Target sequence, a putative secreted protein from Dethiosulfovibrionaceae (possibly one domain of it): MKKAGLPERTGYVVLAHCLLNVCAKVDGYGSYSGALKELVLPLIKEGWGIVQLPCPETTFAGRRRWGQTRDQYDTPAYRRHCRALLEPVLDQLEDDIKNGVTVLGVVGVEGSPTCGVTKTCIGYLGGVISDPEAISRSVRGCRAVPGPGVFIRTLQEEWSRRGLSPLPMTGVDSEKPSTCRWSSVKKRLLSACRTEDEREKD

Starting binder, a 73-residue minibinder: MSEERRRRLLEKKRQFIRLARELLEYVDENASGHIKKLAKDQVIRFLHYQEAKIERALNGGDDDDDELLKFNP

Predicted starting complex, target first:
Amino acid sequence: MKKAGLPERTGYVVLAHCLLNVCAKVDGYGSYSGALKELVLPLIKEGWGIVQLPCPETTFAGRRRWGQTRDQYDTPAYRRHCRALLEPVLDQLEDDIKNGVTVLGVVGVEGSPTCGVTKTCIGYLGGVISDPEAISRSVRGCRAVPGPGVFIRTLQEEWSRRGLSPLPMTGVDSEKPSTCRWSSVKKRLLSACRTEDEREKD
Amino acid sequence: MSEERRRRLLEKKRQFIRLARELLEYVDENASGHIKKLAKDQVIRFLHYQEAKIERALNGGDDDDDELLKFNP
Repeated sequence: MKKAGLPERTGYVVLAHCLLNVCAKVDGYGSYSGALKELVLPLIKEGWGIVQLPCPETTFAGRRRWGQTRDQYDTPAYRRHCRALLEPVLDQLEDDIKNGVTVLGVVGVEGSPTCGVTKTCIGYLGGVISDPEAISRSVRGCRAVPGPGVFIRTLQEEWSRRGLSPLPMTGVDSEKPSTCRWSSVKKRLLSACRTEDEREKD
Repeated sequence: MSEERRRRLLEKKRQFIRLARELLEYVDENASGHIKKLAKDQVIRFLHYQEAKIERALNGGDDDDDELLKFNP
């Protein structure tokens, strides 16, 4: 990892697009004014680089989209779109890892239908709800569930196809500030890495 | 259209507004983040759909029969 005659390079972290640019979120959604500073500023101060993922939602549906669930996004067209966006990013990551660059992991957005890592959202399938009983059930049925959003799932699948060790991943929830601090995120990424090492020893 | 039918349509409109308010309050207290936005959008679209149907009936819709008057939210 160390190159003769050059400053040491720490490596980098991969961030979901909106963590560096809240403007990519659905209008009316977001609790910070630009980048998520509790995450980003300490990360930079520690000497980490950043790779920002493209936002599949804005590049597919545009800025003026409605919020949707994973159920709604999980279509062949959106999956194909996610794969196309990820291909050059994963090429870069693969080449960097194979050449000794540290890639600490990927940080997603928990609860997102697209960028959730351990939690995503389901429960609304689209269409007109004209029945008062049905609207009550639909509203109460919108919920977070375990599992990744479409983009993170696609990233995991395409990365696995390359035959490399799984990337450590975690998510932040901007509505829960304690999950967003770099110290917390770093611990979770390092813990995911140790878990992989433990499994490999078995 | 009779005064009684007009009164029933307006009462139904008030009932839908009340239901929407109750659901929005539920969402504010029980959901966060992306889920909150999604649920609110559903309620708003439901209310607009119902209001449009009632407005058409009030403006002398031919049939004015209405599934509207059969619902009790």

The site spanned a helical stretch of the target from Pro132 to Arg140, strand residues Cys121 and Arg143, and loops carrying Tyr29, Trp66 to Thr69, and Tyr124 to Ser130. The binder's first helix lay against the helical stretch, while its second reached across the loops. All structures and binding effects described here were computed, not measured.

## Round 1: positions 38, 41 and 46

L38F, D41E and F46L together made a far poorer predicted binder. Leu38 had rested against target Gly67 to Thr69, Asp41 against target Trp66, and Phe46 against target Ser130, Pro132 and Ile135. The mutant could not be placed reliably, so the loss could not be traced to one mutation.

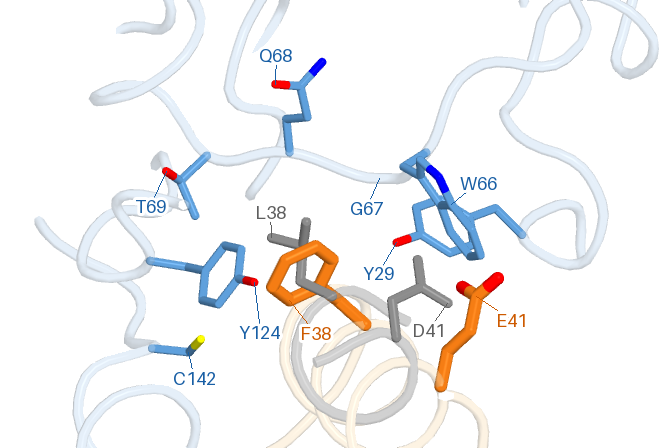
L38F and D41E near target Trp66 to Thr69, with old side chains in gray, new ones in orange and target residues in blue. The close-ups each come from a single predicted structure, whose polar contacts are dashed; the text counts only contacts that most of the models share.

## Round 2: positions 23, 37 and 42

With L23H, K37Y and Q42W, the modelled interface deteriorated sharply. Leu23 had supplied a nonpolar surface for target Ile135 and Ser136, and Gln42 had met target Tyr124 and hydrogen-bonded to target Ser138. Lys37 had no consistent partner. Rings may have fitted poorly where leucine and glutamine sat, but no dependable binding mode emerged to show it.

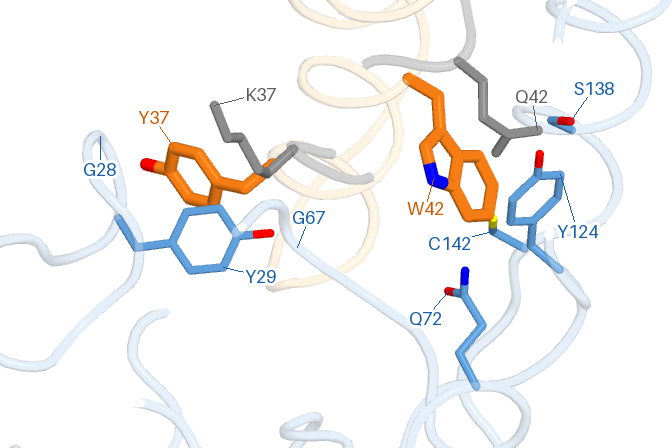
Q42W and K37Y with target Tyr29, Tyr124 and Ser138.

## Round 3: positions 26 and 71

Y26S and F71L gave a much poorer predicted binder. Tyr26 had leaned on target Arg140, whereas serine only grazed target Val139. Phe71 had touched target Pro132, and leucine found no lasting contact. Aromatic rings offer broad faces to arginine and proline, which the smaller replacements probably could not match.

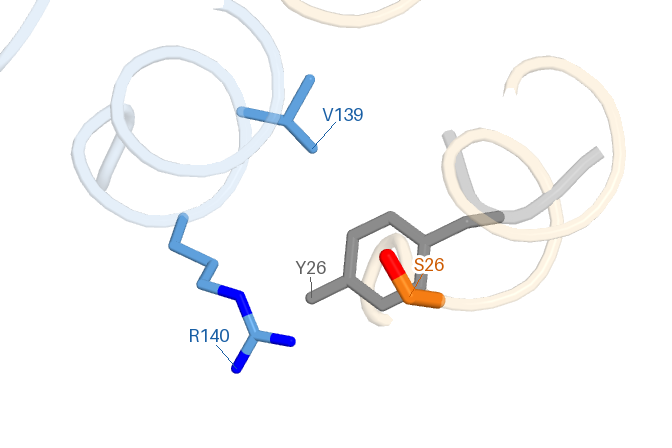
Y26S beside target Val139 and Arg140.

## Round 4: positions 23, 42 and 71

The modelled interface deteriorated greatly under L23Q, Q42E and F71L. Gln23 put a polar group where leucine had met target Ile135, Glu42 replaced the amide bonded to target Ser138 with a charge, and Leu71 removed a ring from target Pro132. Any could have mattered, since the binder's position was left uncertain.

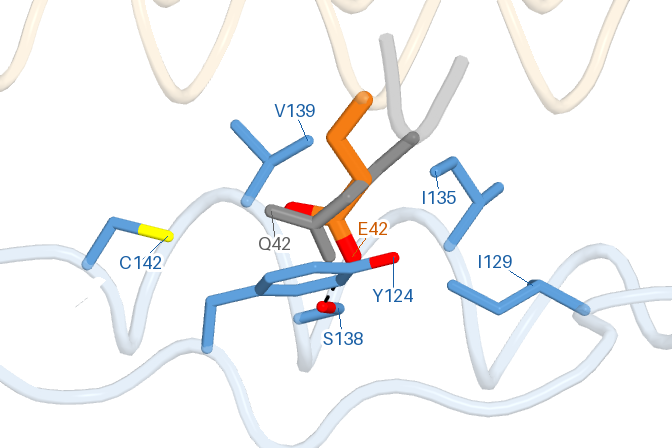
Q42E among target Tyr124, Ile135 and Ser138.

## Round 5: positions 37, 45 and 50

K37L, R45N and Q50L produced a far poorer predicted binder. Lys37 and Arg45 had contributed little, the latter just brushing target Tyr124, but Gln50 had hydrogen-bonded to the backbone of target Ser130. A leucine side chain cannot form that bond, although without a trustworthy model of this complex the explanation stayed tentative.

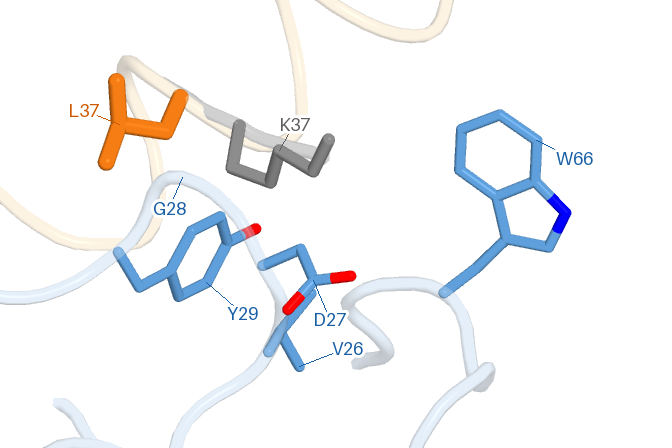
K37L near target Gly28, Tyr29 and Trp66.

## Round 6: positions 50 and 73

Q50N with P73R made a better predicted binder. Asn50 kept the hydrogen bond to the target Ser130 backbone using a side chain one carbon shorter, and neither residue at position 73 held on to the target. A less flexible amide may be easier to fix in place, but the contacts did not explain the gain or single out either mutation.

This design became the current lead. In its model, binder Lys37 and Leu38 also reached target Tyr29, and binder Arg45 lay against target Trp66.

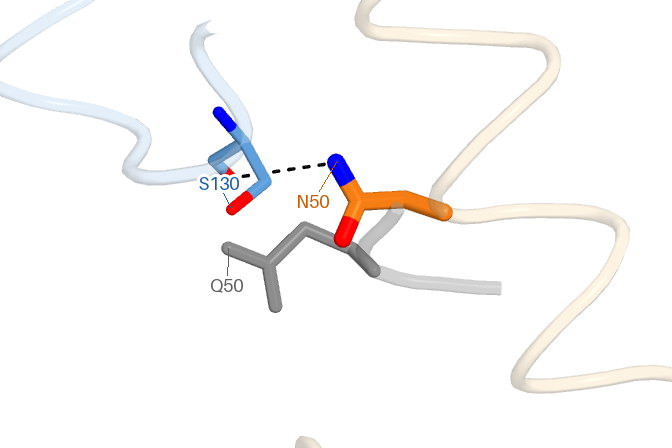
Q50N next to target Ser130.

## Round 7: positions 38, 42 and 45

L38F, Q42N and R45S caused the modelled interface to deteriorate severely. Leu38 had contacted target Gly67, Gln68 and Tyr124, with its backbone bonded to target Tyr29; Phe38 retained only Gly67. Asn42 traded target Tyr124 and Ser138 for Ile129, and Ser45 lost target Trp66. The binder shifted, and its His34 gave up a bond to the target Gln68 backbone. New contacts with target Arg140 did not compensate.

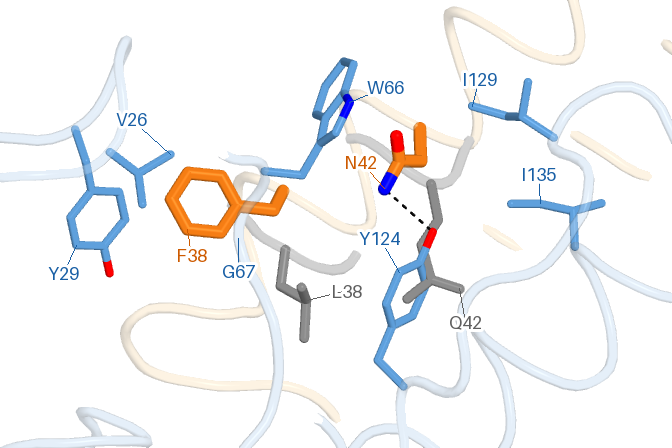
L38F and Q42N with target Gly67, Tyr124 and Ile129.

## Round 8: positions 38, 42 and 45

The combination L38H, Q42N and R45M was a far poorer predicted binder than the current lead. Met45 preserved the contact with target Trp66, and His38 bonded to the target Gly67 backbone, but leucine's wider contacts vanished. Asn42 again missed target Ser138, suggesting that glutamine's reach mattered here. Even a new salt bridge from binder Glu22 to target Arg140 was not enough.

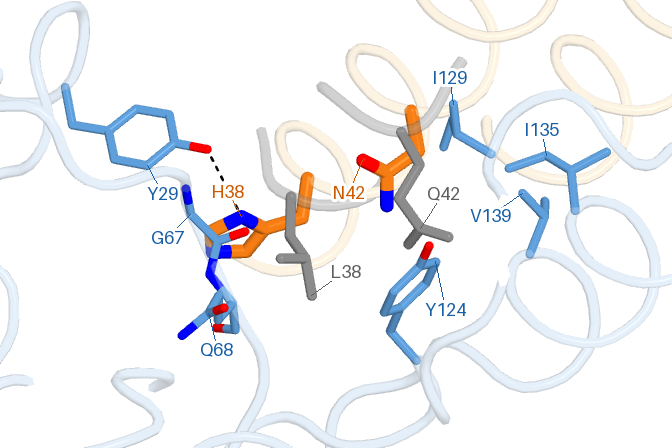
L38H and Q42N with target Gly67, Gln68 and Ile129.

## Round 9: positions 16, 23 and 37

After F16L, L23I and K37E, the modelled interface deteriorated drastically. Phe16 had covered target Pro132, Leu23 had met target Ile135, Ser136 and Val139, and Lys37 had touched target Tyr29. The first two mutations stayed hydrophobic but altered shape, while the third reversed a charge. No convincing complex was obtained, leaving the cause open.

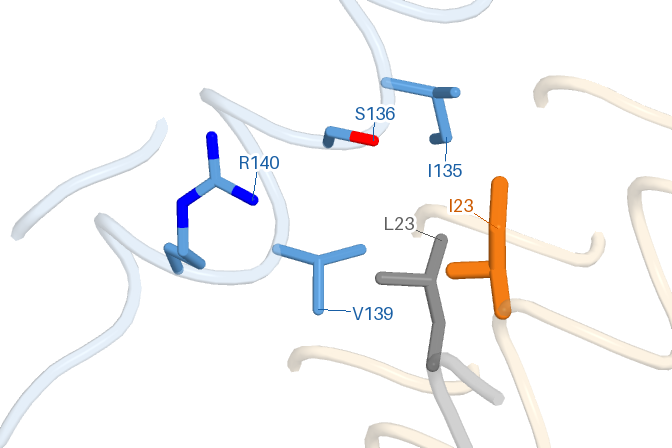
L23I beside target Ile135, Ser136 and Val139.

## Round 10: positions 31, 53 and 72

A31K, K53R and N72S yielded a better predicted binder. Ala31, in a binder loop, had no regular contact. Lys31 ran along target Arg140 and hydrogen-bonded to the backbones of target Arg140 and Cys142, as suits a long side chain tipped with a donor. Arg53 only skimmed target Ser130, and position 72 stayed unengaged.

Elsewhere, binder Ser32, Lys37 and Arg45 gained interactions with target Glu175, Tyr29 and Tyr124, respectively, while Leu23 lost target Val139. Lys31 was the likeliest contributor, though it was not tested alone. All three mutations were carried into the new current lead.

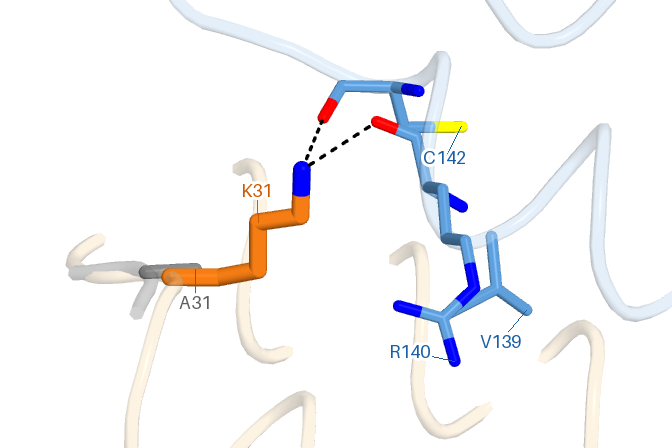
A31K alongside target Arg140 and Cys142.

## Round 11: positions 19 and 46

L19H and F46Y left predicted binding essentially unchanged. His19 kept leucine's contact with target Pro132 and added a hydrogen bond to target Ser136. Tyr46 retained phenylalanine's partners and added target Ile129. Losses elsewhere, including the bond from binder Gln42 to target Ser138, may have offset these gains. The current lead was retained.

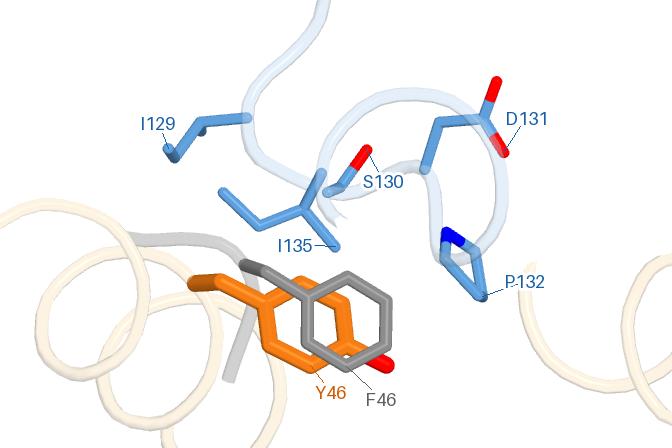
F46Y with target Ile129, Ser130, Pro132 and Ile135.

## Round 12: positions 16, 45 and 46

F16Y, R45Q and F46Y gave a much poorer predicted binder. Neither new tyrosine held target Pro132, as both phenylalanines had. Gln45 kept target Trp66 but lost the bond to target Tyr124, and binder Asn50 released target Ser130. Because F46Y had been tolerated alongside L19H, suspicion fell on the other two mutations or on the combination.

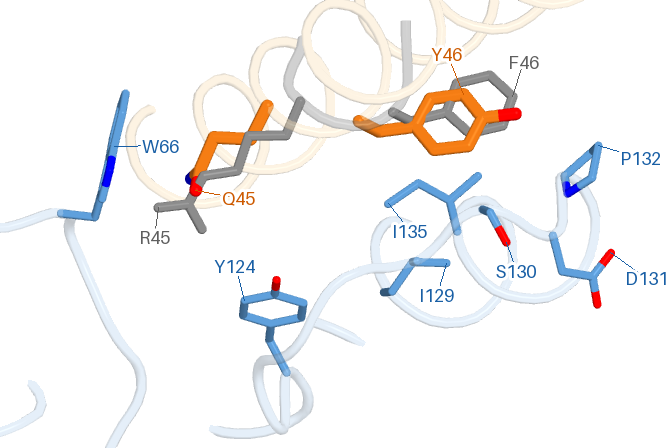
F46Y and R45Q with target Trp66, Tyr124 and Pro132.

## Round 13: positions 26, 31 and 41

Y26I, K31P and D41R made the modelled interface deteriorate steeply. Ile26 scarcely reached target Arg140, and Pro31, having no donor, lost lysine's two hydrogen bonds. Arg41 stayed against target Trp66 but exchanged aspartate's bond to target Tyr29 for one to the target Asp27 backbone. The binder moved, plausibly in part because its hold around target Arg140 had loosened.

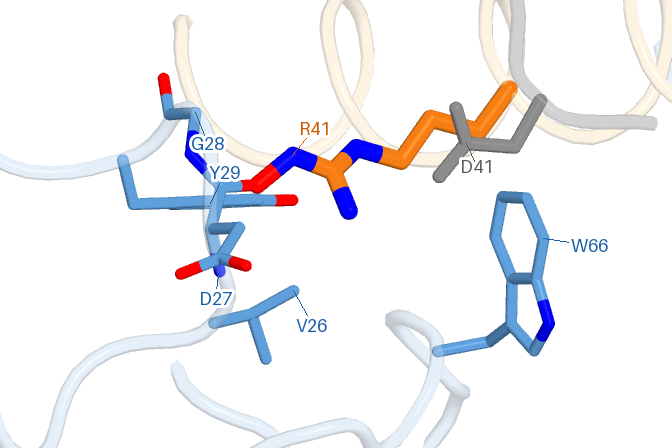
D41R near target Asp27, Tyr29 and Trp66.

## Round 14: positions 37 and 38

K37A with L38Q was a poorer predicted binder. Ala37 still touched target Tyr29 but lost lysine's bond to its backbone. Gln38 stayed against target Gly67 to Thr69 and bonded to the Gln68 backbone, yet lost target Tyr29 and Tyr124. Binder His34 and Asp41 each lost a hydrogen bond too, so one new polar contact apparently could not repay a disturbed network.

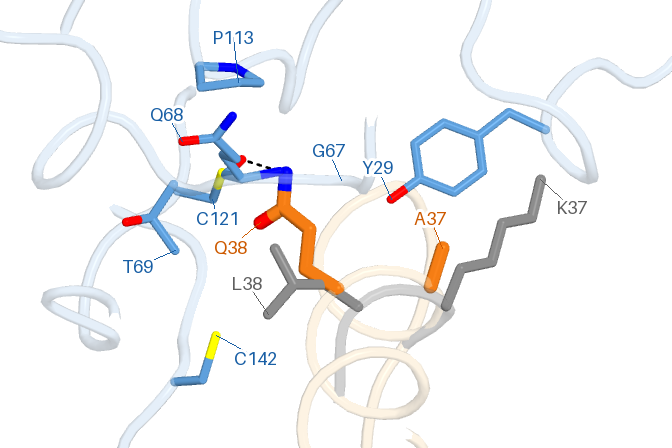
L38Q and K37A with target Tyr29 and Gly67 to Thr69.

## Round 15: positions 35, 45 and 50

Under I35R, R45K and N50F, the modelled interface deteriorated by a wide margin. Ile35 had nestled against target Cys121, Cys142 and Arg143. Arg35 left both cysteines and brought its positive charge near target Lys119, a probable repulsion. Lys45 lost the hydrogen bond to target Tyr124, and Phe50 touched target Ser130 without bonding to it.

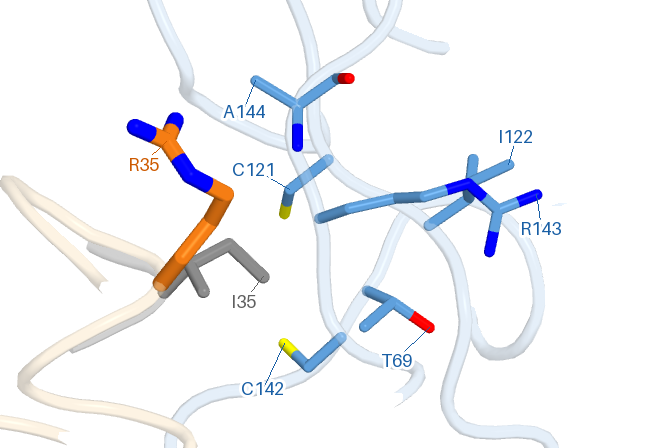
I35R among target Cys121, Cys142, Arg143 and Ala144.

## What the target wants from a binder

The best design came from round 10. It carried A31K, Q50N, K53R, N72S and P73R, and was a far better predicted binder than the start.

Final sequence: MSEERRRRLLEKKRQFIRLARELLEYVDENKSGHIKKLAKDQVIRFLHYNEARIERALNGGDDDDDELLKFSR

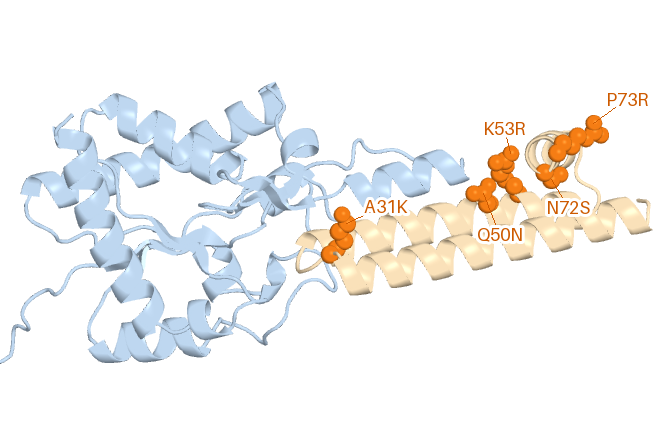
The whole final complex, with the target in pale blue, the binder in pale orange and side chains differing from the start as orange spheres.

Since mutations always came in groups, preferences at single positions are inferences. The predictions favor nonpolar cover for target Pro132 and Ile135 from binder Phe16, Leu23 and Phe46, with His19 and Tyr46 tolerated as a pair. They also favor an aromatic residue at binder position 26 against target Arg140, isoleucine at 35 against the target cysteines, and leucine at 38 against the target Gly67 loop.

Around this packing, the preferred polar groups bond to the target's backbone: Lys31 to Arg140 and Cys142, His34 to Gln68, Lys37 to Tyr29, and a short amide at 50 to Ser130. Binder Asp41, Gln42 and Arg45 add bonds to target Tyr29, Ser138 and Tyr124, respectively. The predictions argue against shrinking Tyr26, putting rings at 38 or a positive charge at 35, shortening Gln42, and removing the hydrogen-bond donors at 31 and 50.